Mutating a minibinder against DNA protection during starvation protein 2

An aspartate stood out on the target, DNA protection during starvation protein 2: a negative charge on a helix, set among leucine, valine and isoleucine side chains. The starting design, a 63-residue minibinder, met this surface with its second and third helices. All structures and outcomes here were computed rather than measured, so real binding may differ.

Target sequence: MTAVRSTLPDEARRVSCEALQDTLVDLLGLSLIGKQAHWNIVGPRFRSIHLQLDEVVSAARNFADTVAERSAALGVPPDGRPETIAKAFTLPAPKEGWVRDSDAVQVMVESLQDAIARLRERIDATEKADLVTQDLLIGITAELEKQRWMFDAENFPREG

Starting binder: GLDEEMRRLYRLMKATDDPAEIFAIYEGARGVLYAVEAQGLVLDPEVAEQLRESNRKYLAYLR

Design 1. Methionine went in place of Arg52 and tyrosine in place of Arg63. From binder helix 3, Arg52 had hydrogen-bonded to the backbone of target Glu127 and rested against Glu127 and Lys128, while the terminal Arg63 lay beside the like-charged target Arg120. Here's what the pair did in the model: it lowered affinity sharply. No reliable binding pose emerged. Losing the backbone bond may have outweighed any relief from charge repulsion.

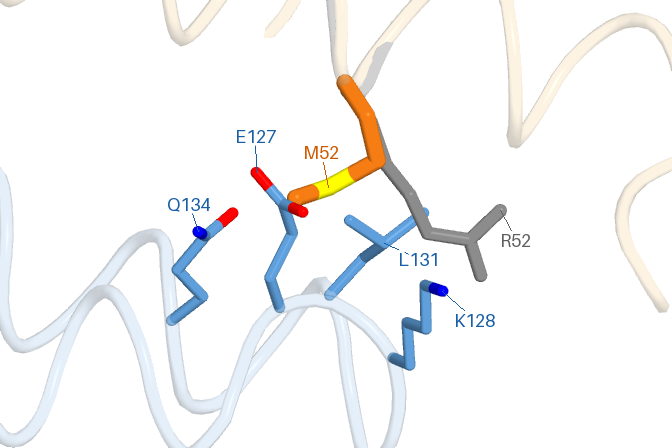
Methionine (orange) in place of Arg52 (gray), overlaid on the earlier pose, with target Glu127, Lys128, Leu131 and Gln134 (blue). The close-ups each come from a single predicted structure, whose polar contacts are dashed; the text follows the consensus of the predictions, so the two can differ.

Design 2. This had leucine in place of Glu37 and serine in place of Asn55. On helix 2, Glu37 had formed a salt bridge with target Arg70 and touched Val132; on helix 3, Asn55 had hydrogen-bonded to target Gln134 and touched Ile138. Relative to the running best, the mutations weakened the predicted association. Leucine kept only the Val132 contact, serine scarcely reached either partner, and binder Tyr34 came off target Val132. The missing polar links were a plausible cause.

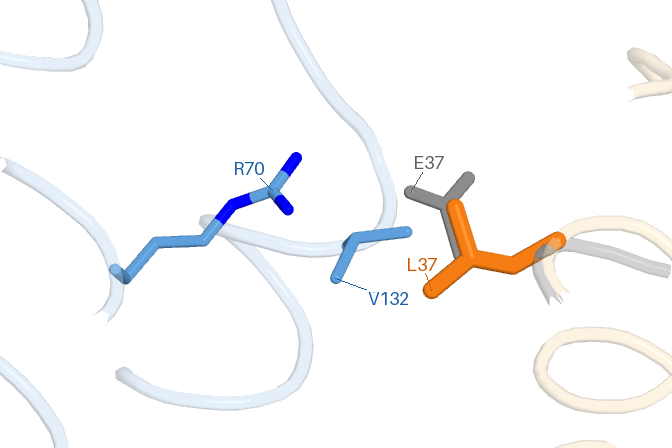
Leucine in place of Glu37, with target Arg70 and Val132.

Design 3. Methionine in place of Arg52 came with serine in place of Leu62. Arg52 had engaged target Glu127 and Lys128, and Leu62, in the binder's tail, had covered target Ala142. Of note, predicted affinity weakened. Methionine lay along target Glu127, Lys128 and Leu131 without the backbone bond, and serine merely grazed target Glu145. Binder Tyr26, Asn55 and Leu59 also lost contacts, suggesting that the interface had loosened beyond the mutated sites.

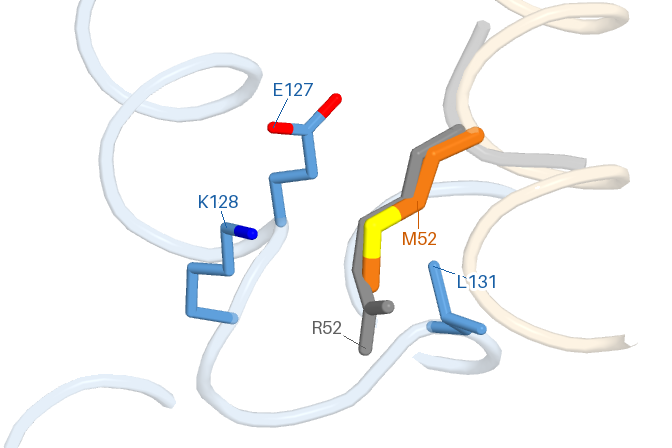
Methionine in place of Arg52, with target Glu127, Lys128 and Leu131.

Design 4. Helix 2 received arginine in place of Tyr26 and tyrosine in place of Arg30. Tyr26 had hydrogen-bonded to target Asp135 and leaned on Ile138, while Arg30 had lain against Asp135 in a salt bridge. The calculations indicated that the swap strongly disfavored complex formation. The binder could not be placed with confidence. Perhaps the aspartate needed its positive partner at position 30, and an arginine one turn away could not substitute.

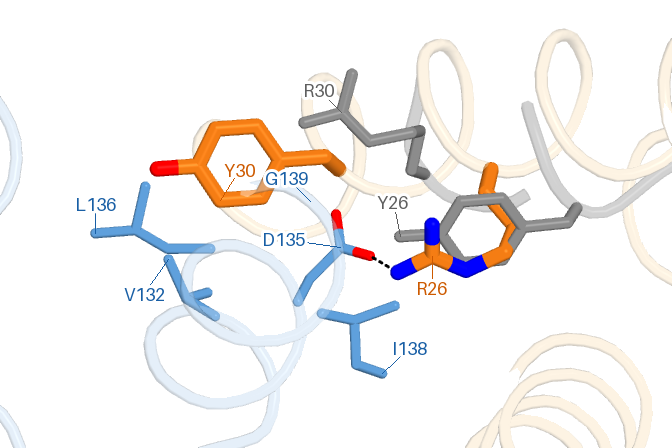
Arginine in place of Tyr26 and tyrosine in place of Arg30, with target Val132, Asp135, Leu136, Ile138 and Gly139.

Design 5. The mutations were glutamate in place of Leu33 and isoleucine in place of Leu62. Leu33, on helix 2, had nestled against target Leu131 and Val132, and Leu62 against target Ala142. The variant showed a large loss of predicted affinity and had no dependable pose. Burying a charge against nonpolar side chains is costly, which made glutamate the likelier culprit, though the pairing left that unproven.

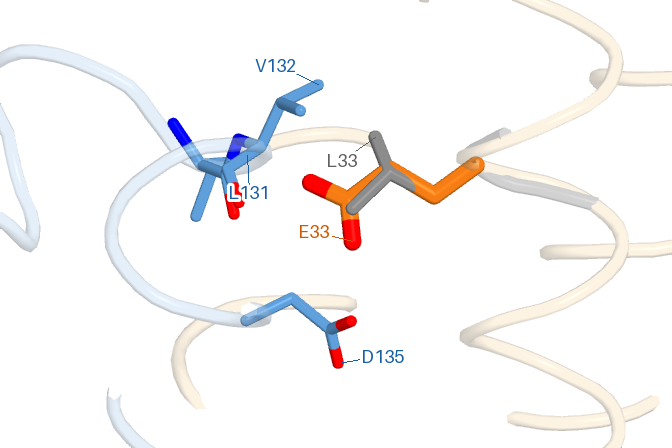
Glutamate in place of Leu33, overlaid on the earlier pose, with target Leu131, Val132 and Asp135.

Design 6. Serine went in place of Glu37, which had contacted target Arg70 and Val132, and glutamine in place of Asn55, which had contacted target Gln134 and Ile138. Together they left the binder's modelled hold much looser than that of the running best. There was no trustworthy pose to inspect. Glutamine's extra carbon may have misplaced the amide, or serine may have offered too little to Val132.

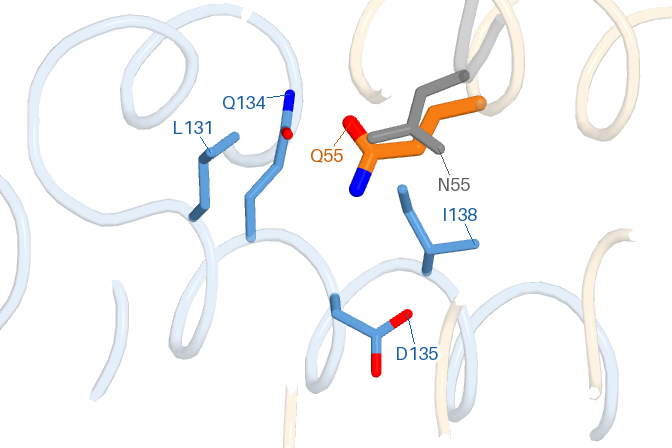
Glutamine in place of Asn55, with target Leu131, Gln134, Asp135 and Ile138.

Design 7. This carried phenylalanine in place of Glu37 and valine in place of Arg52, the respective partners of target Arg70 and the Glu127 backbone. Here's what happened to predicted affinity: it fell steeply. The model settled on no convincing complex. A bulky ring might have crowded target Val132, while valine's short side chain could not have supplied arginine's hydrogen bond.

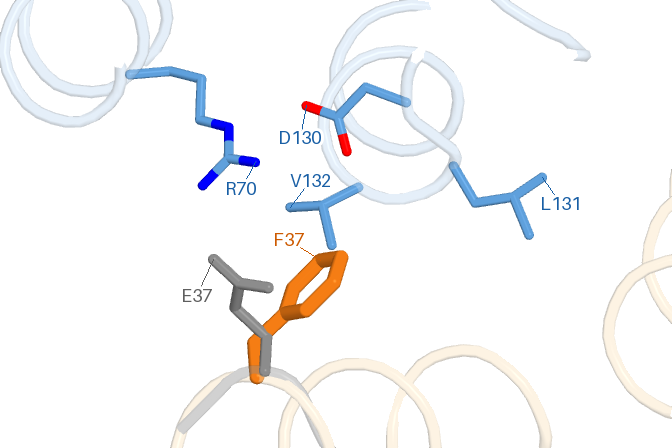
Phenylalanine in place of Glu37, overlaid on the earlier pose, with target Arg70, Asp130, Leu131 and Val132.

Design 8. The only mutation was valine in place of Leu33, which had sat against target Leu131 and Val132. Relative to the running best, it greatly weakened the predicted association, leaving the pose uncertain. Being nonpolar was apparently not enough here. Valine is shorter than leucine and less comfortable in a helix, so it probably failed to cover the patch.

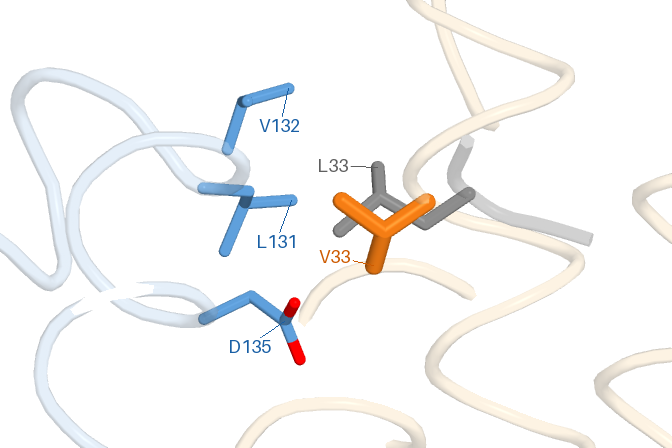
Valine in place of Leu33, with target Leu131, Val132 and Asp135.

Design 9. Helix 3 took lysine in place of Arg56 and valine in place of Tyr58. Arg56 had made a salt bridge with target Glu127, and Tyr58 had rested on target Ile138. The result to note was much weaker predicted affinity, without a credible pose. Lysine preserved the charge with less reach, and valine gave up the broad ring; either could have been responsible.

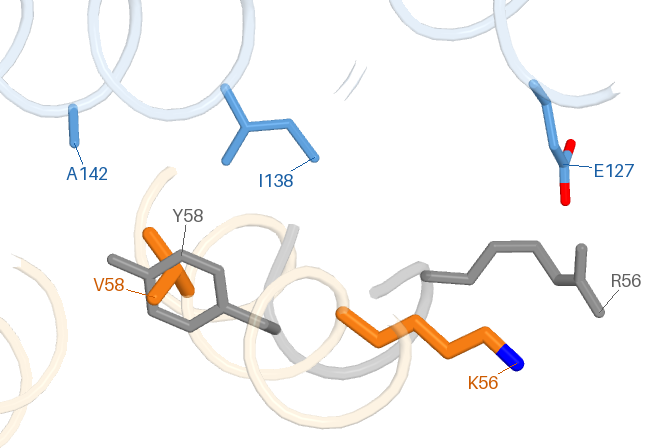
Valine in place of Tyr58 and lysine in place of Arg56, with target Glu127, Ile138 and Ala142.

Design 10. Isoleucine went in place of Leu33, the neighbor of target Leu131 and Val132. The calculations indicated that this disfavored complex formation. Isoleucine kept both contacts, and binder Leu51 newly met target Leu131, so contacts alone did not explain the drop. Like valine, isoleucine branches next to the backbone and may have fitted poorly, with its extra carbon perhaps softening the penalty.

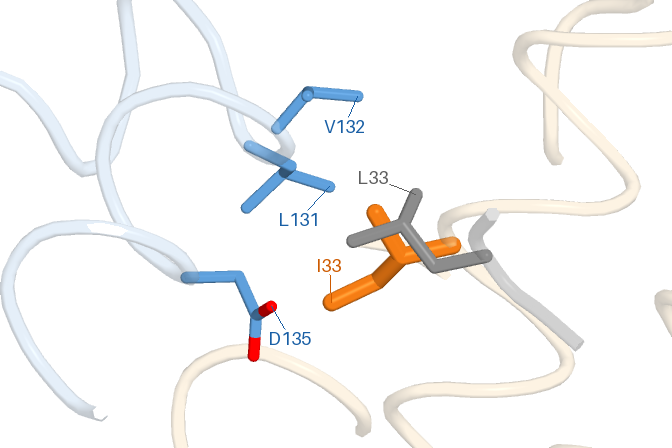
Isoleucine in place of Leu33, with target Leu131, Val132 and Asp135.

Design 11. This had aspartate in place of Glu37, which had paired with target Arg70 and touched Val132. The variant gained predicted affinity and replaced the starting design as the running best, so Asp37 was carried forward. The shorter acid stayed against Val132 but lost the salt bridge. The contacts did not account for the gain, although they suggested that the bridge was dispensable and was unlikely, by itself, to explain design 2.

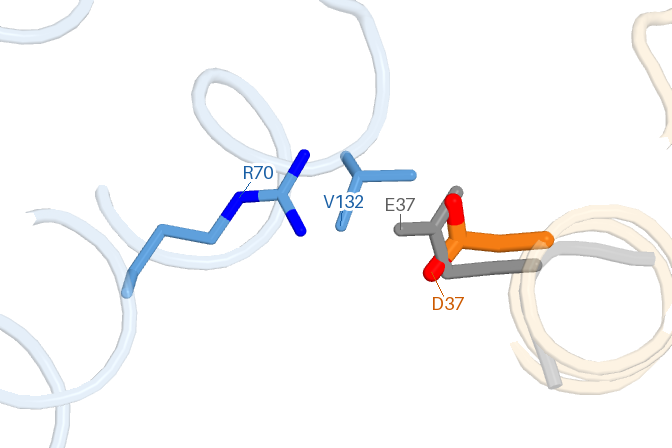
Aspartate in place of Glu37, with target Arg70 and Val132.

Design 12. Alanine in place of Tyr34 came with glutamate in place of Arg63. Tyr34, on helix 2, had pressed against target Asp135 and hydrogen-bonded to it, whereas Arg63 by now only brushed target Arg120. The pair left the predicted hold looser than that of the running best. Glu63 lay against Arg120 in a new salt bridge and binder Leu33 reached Asp135, but Ala34 made no lasting contact. An ion pair at the chain's end probably could not repay the loss of the tyrosine.

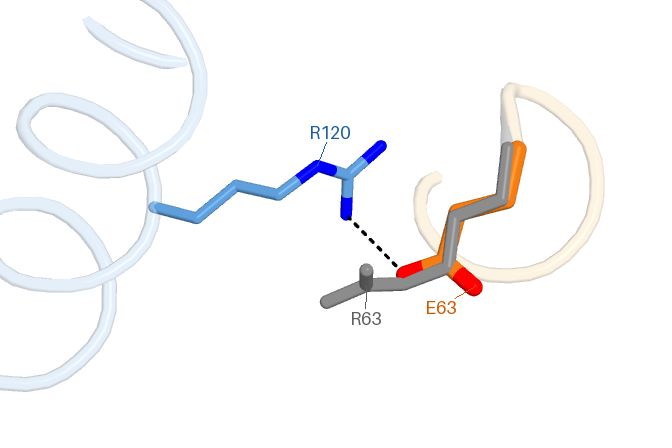
Glutamate in place of Arg63, with target Arg120.

Design 13. The mutations were glutamate in place of Leu33, which had covered target Leu131 and Val132, and proline in place of Arg56, which had paired with target Glu127. Here's what they did: computed affinity dropped heavily, and no reliable pose remained. Both were suspects, since glutamate brought charge to a greasy patch, while proline removed a salt-bridge partner and could have distorted helix 3.

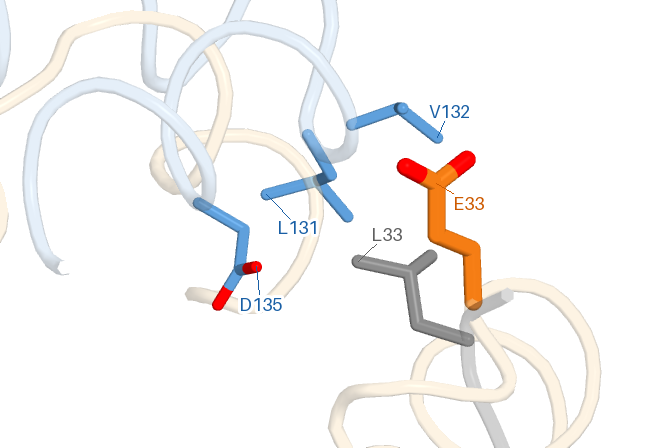
Glutamate in place of Leu33, superimposed on the earlier pose, with target Leu131, Val132 and Asp135.

Design 14. Isoleucine went in place of both Arg30, the salt-bridge partner of target Asp135, and Leu62, which had touched target Ala142. Relative to the running best, the predicted association was far weaker. Each isoleucine still touched its predecessor's partner, and binder Leu41 picked up target Val4, but the salt bridge was gone. Covering Asp135 with hydrocarbon and no countercharge seemed the likely problem, though Ile62 could have contributed.

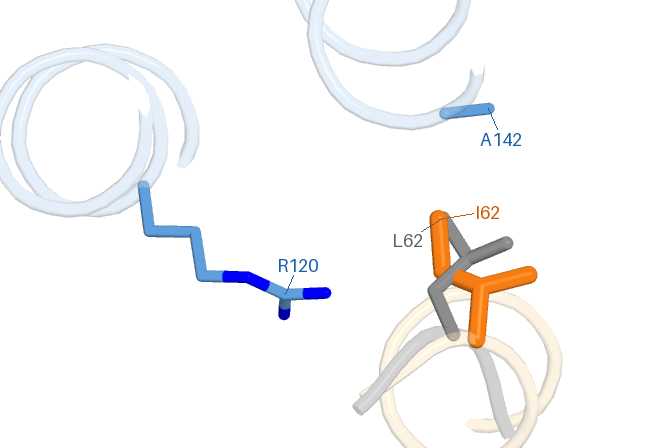
Isoleucine in place of Leu62, with target Arg120 and Ala142.

Design 15. This carried methionine in place of Ala29 and phenylalanine in place of Leu43. Ala29, on helix 2, had made no consistent target contact, and Leu43, in a loop, had only skimmed target Leu131. Of note, predicted affinity improved, and both mutations joined the running best. Neither new side chain steadily touched the target; binder Leu33 gained packing against target Asp135 while binder Tyr34 lost it. The contacts offered no clear explanation, though the larger residues may have firmed up the binder's own fold.

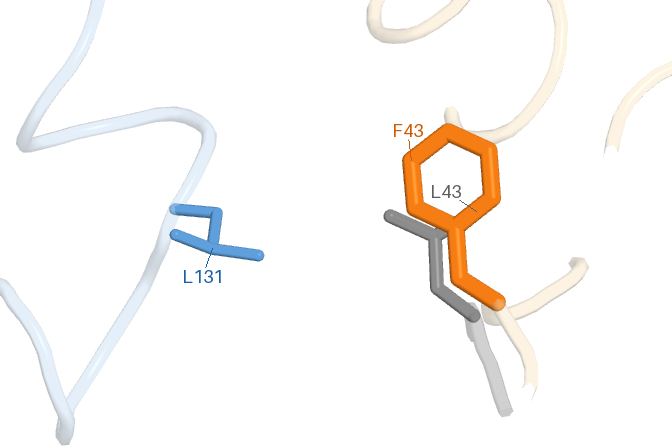
Phenylalanine in place of Leu43, with target Leu131.

Design 16. Lysine went in place of Tyr26 and proline in place of Asp44. Tyr26 had hydrogen-bonded to target Asp135 and touched Ile138, while the loop residue Asp44 had no regular target partner. The calculations indicated that the pair favored complex formation, and both were kept. Lys26 gave up Ile138 but formed a salt bridge with Asp135, and Pro44 met target Thr2. Unlike design 4, this added a positive charge while retaining Arg30. That charge, a stiffer loop or the new contact could each have helped.

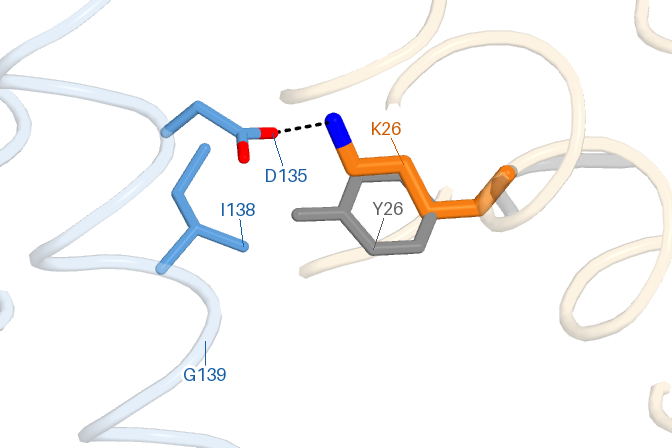
Lysine in place of Tyr26, with target Asp135, Ile138 and Gly139.

Design 17. The single mutation was phenylalanine in place of Leu62, which had rested on target Ala142. The variant lost predicted affinity against the running best. The ring kept Ala142 and also reached target Glu145, so no missing contact explained the result. It may have been too bulky for this spot, or an unhelpful neighbor for the acid.

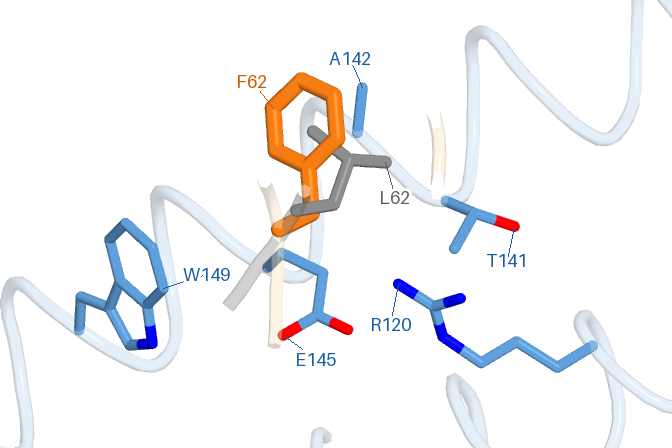
Phenylalanine in place of Leu62, with target Arg120, Thr141, Ala142, Glu145 and Trp149.

The best overall was design 16, predicted to bind far better than the start. It carried lysine in place of Tyr26, methionine in place of Ala29, aspartate in place of Glu37, phenylalanine in place of Leu43 and proline in place of Asp44.

Final binder: GLDEEMRRLYRLMKATDDPAEIFAIKEGMRGVLYAVDAQGLVFPPEVAEQLRESNRKYLAYLR

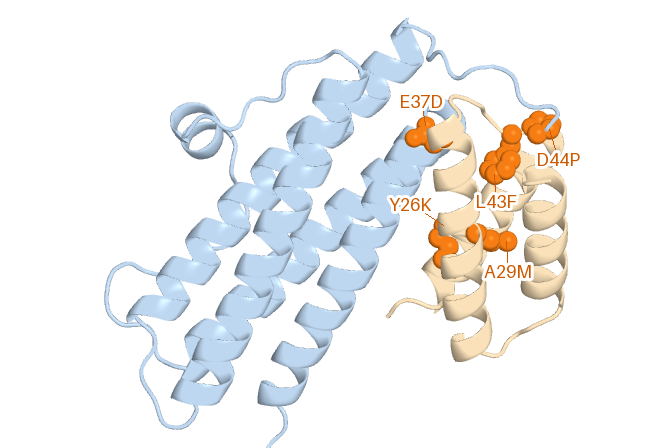
The final complex, with the target pale blue, the binder pale orange and the side chains that differ from the start as orange spheres.

The predictions favored a binder that surrounded target Asp135 with positive charges and hydrogen-bond donors, here Lys26, Arg30 and Tyr34. Beside them, they favored leucine at binder position 33, against target Leu131 and Val132, where even isoleucine or valine alone cost predicted affinity. At binder position 37, aspartate was preferred to glutamate, with no need to reach target Arg70. The binder's Met29 with Phe43, and Lys26 with Pro44, were supported only as pairs.

Along helix 3, the favored design kept Arg52 and Arg56 on target Glu127, Asn55 on target Gln134, and the large side chains of Tyr58 and Leu59 on target Ile138, followed by Leu62 on target Ala142. That evidence was softer, because Leu59 was never varied and only Leu62 was changed alone. The predictions argued against charge or branching next to the backbone at binder position 33, phenylalanine at 62, and combinations that stripped polar partners from target Asp135, Gln134 or Glu127.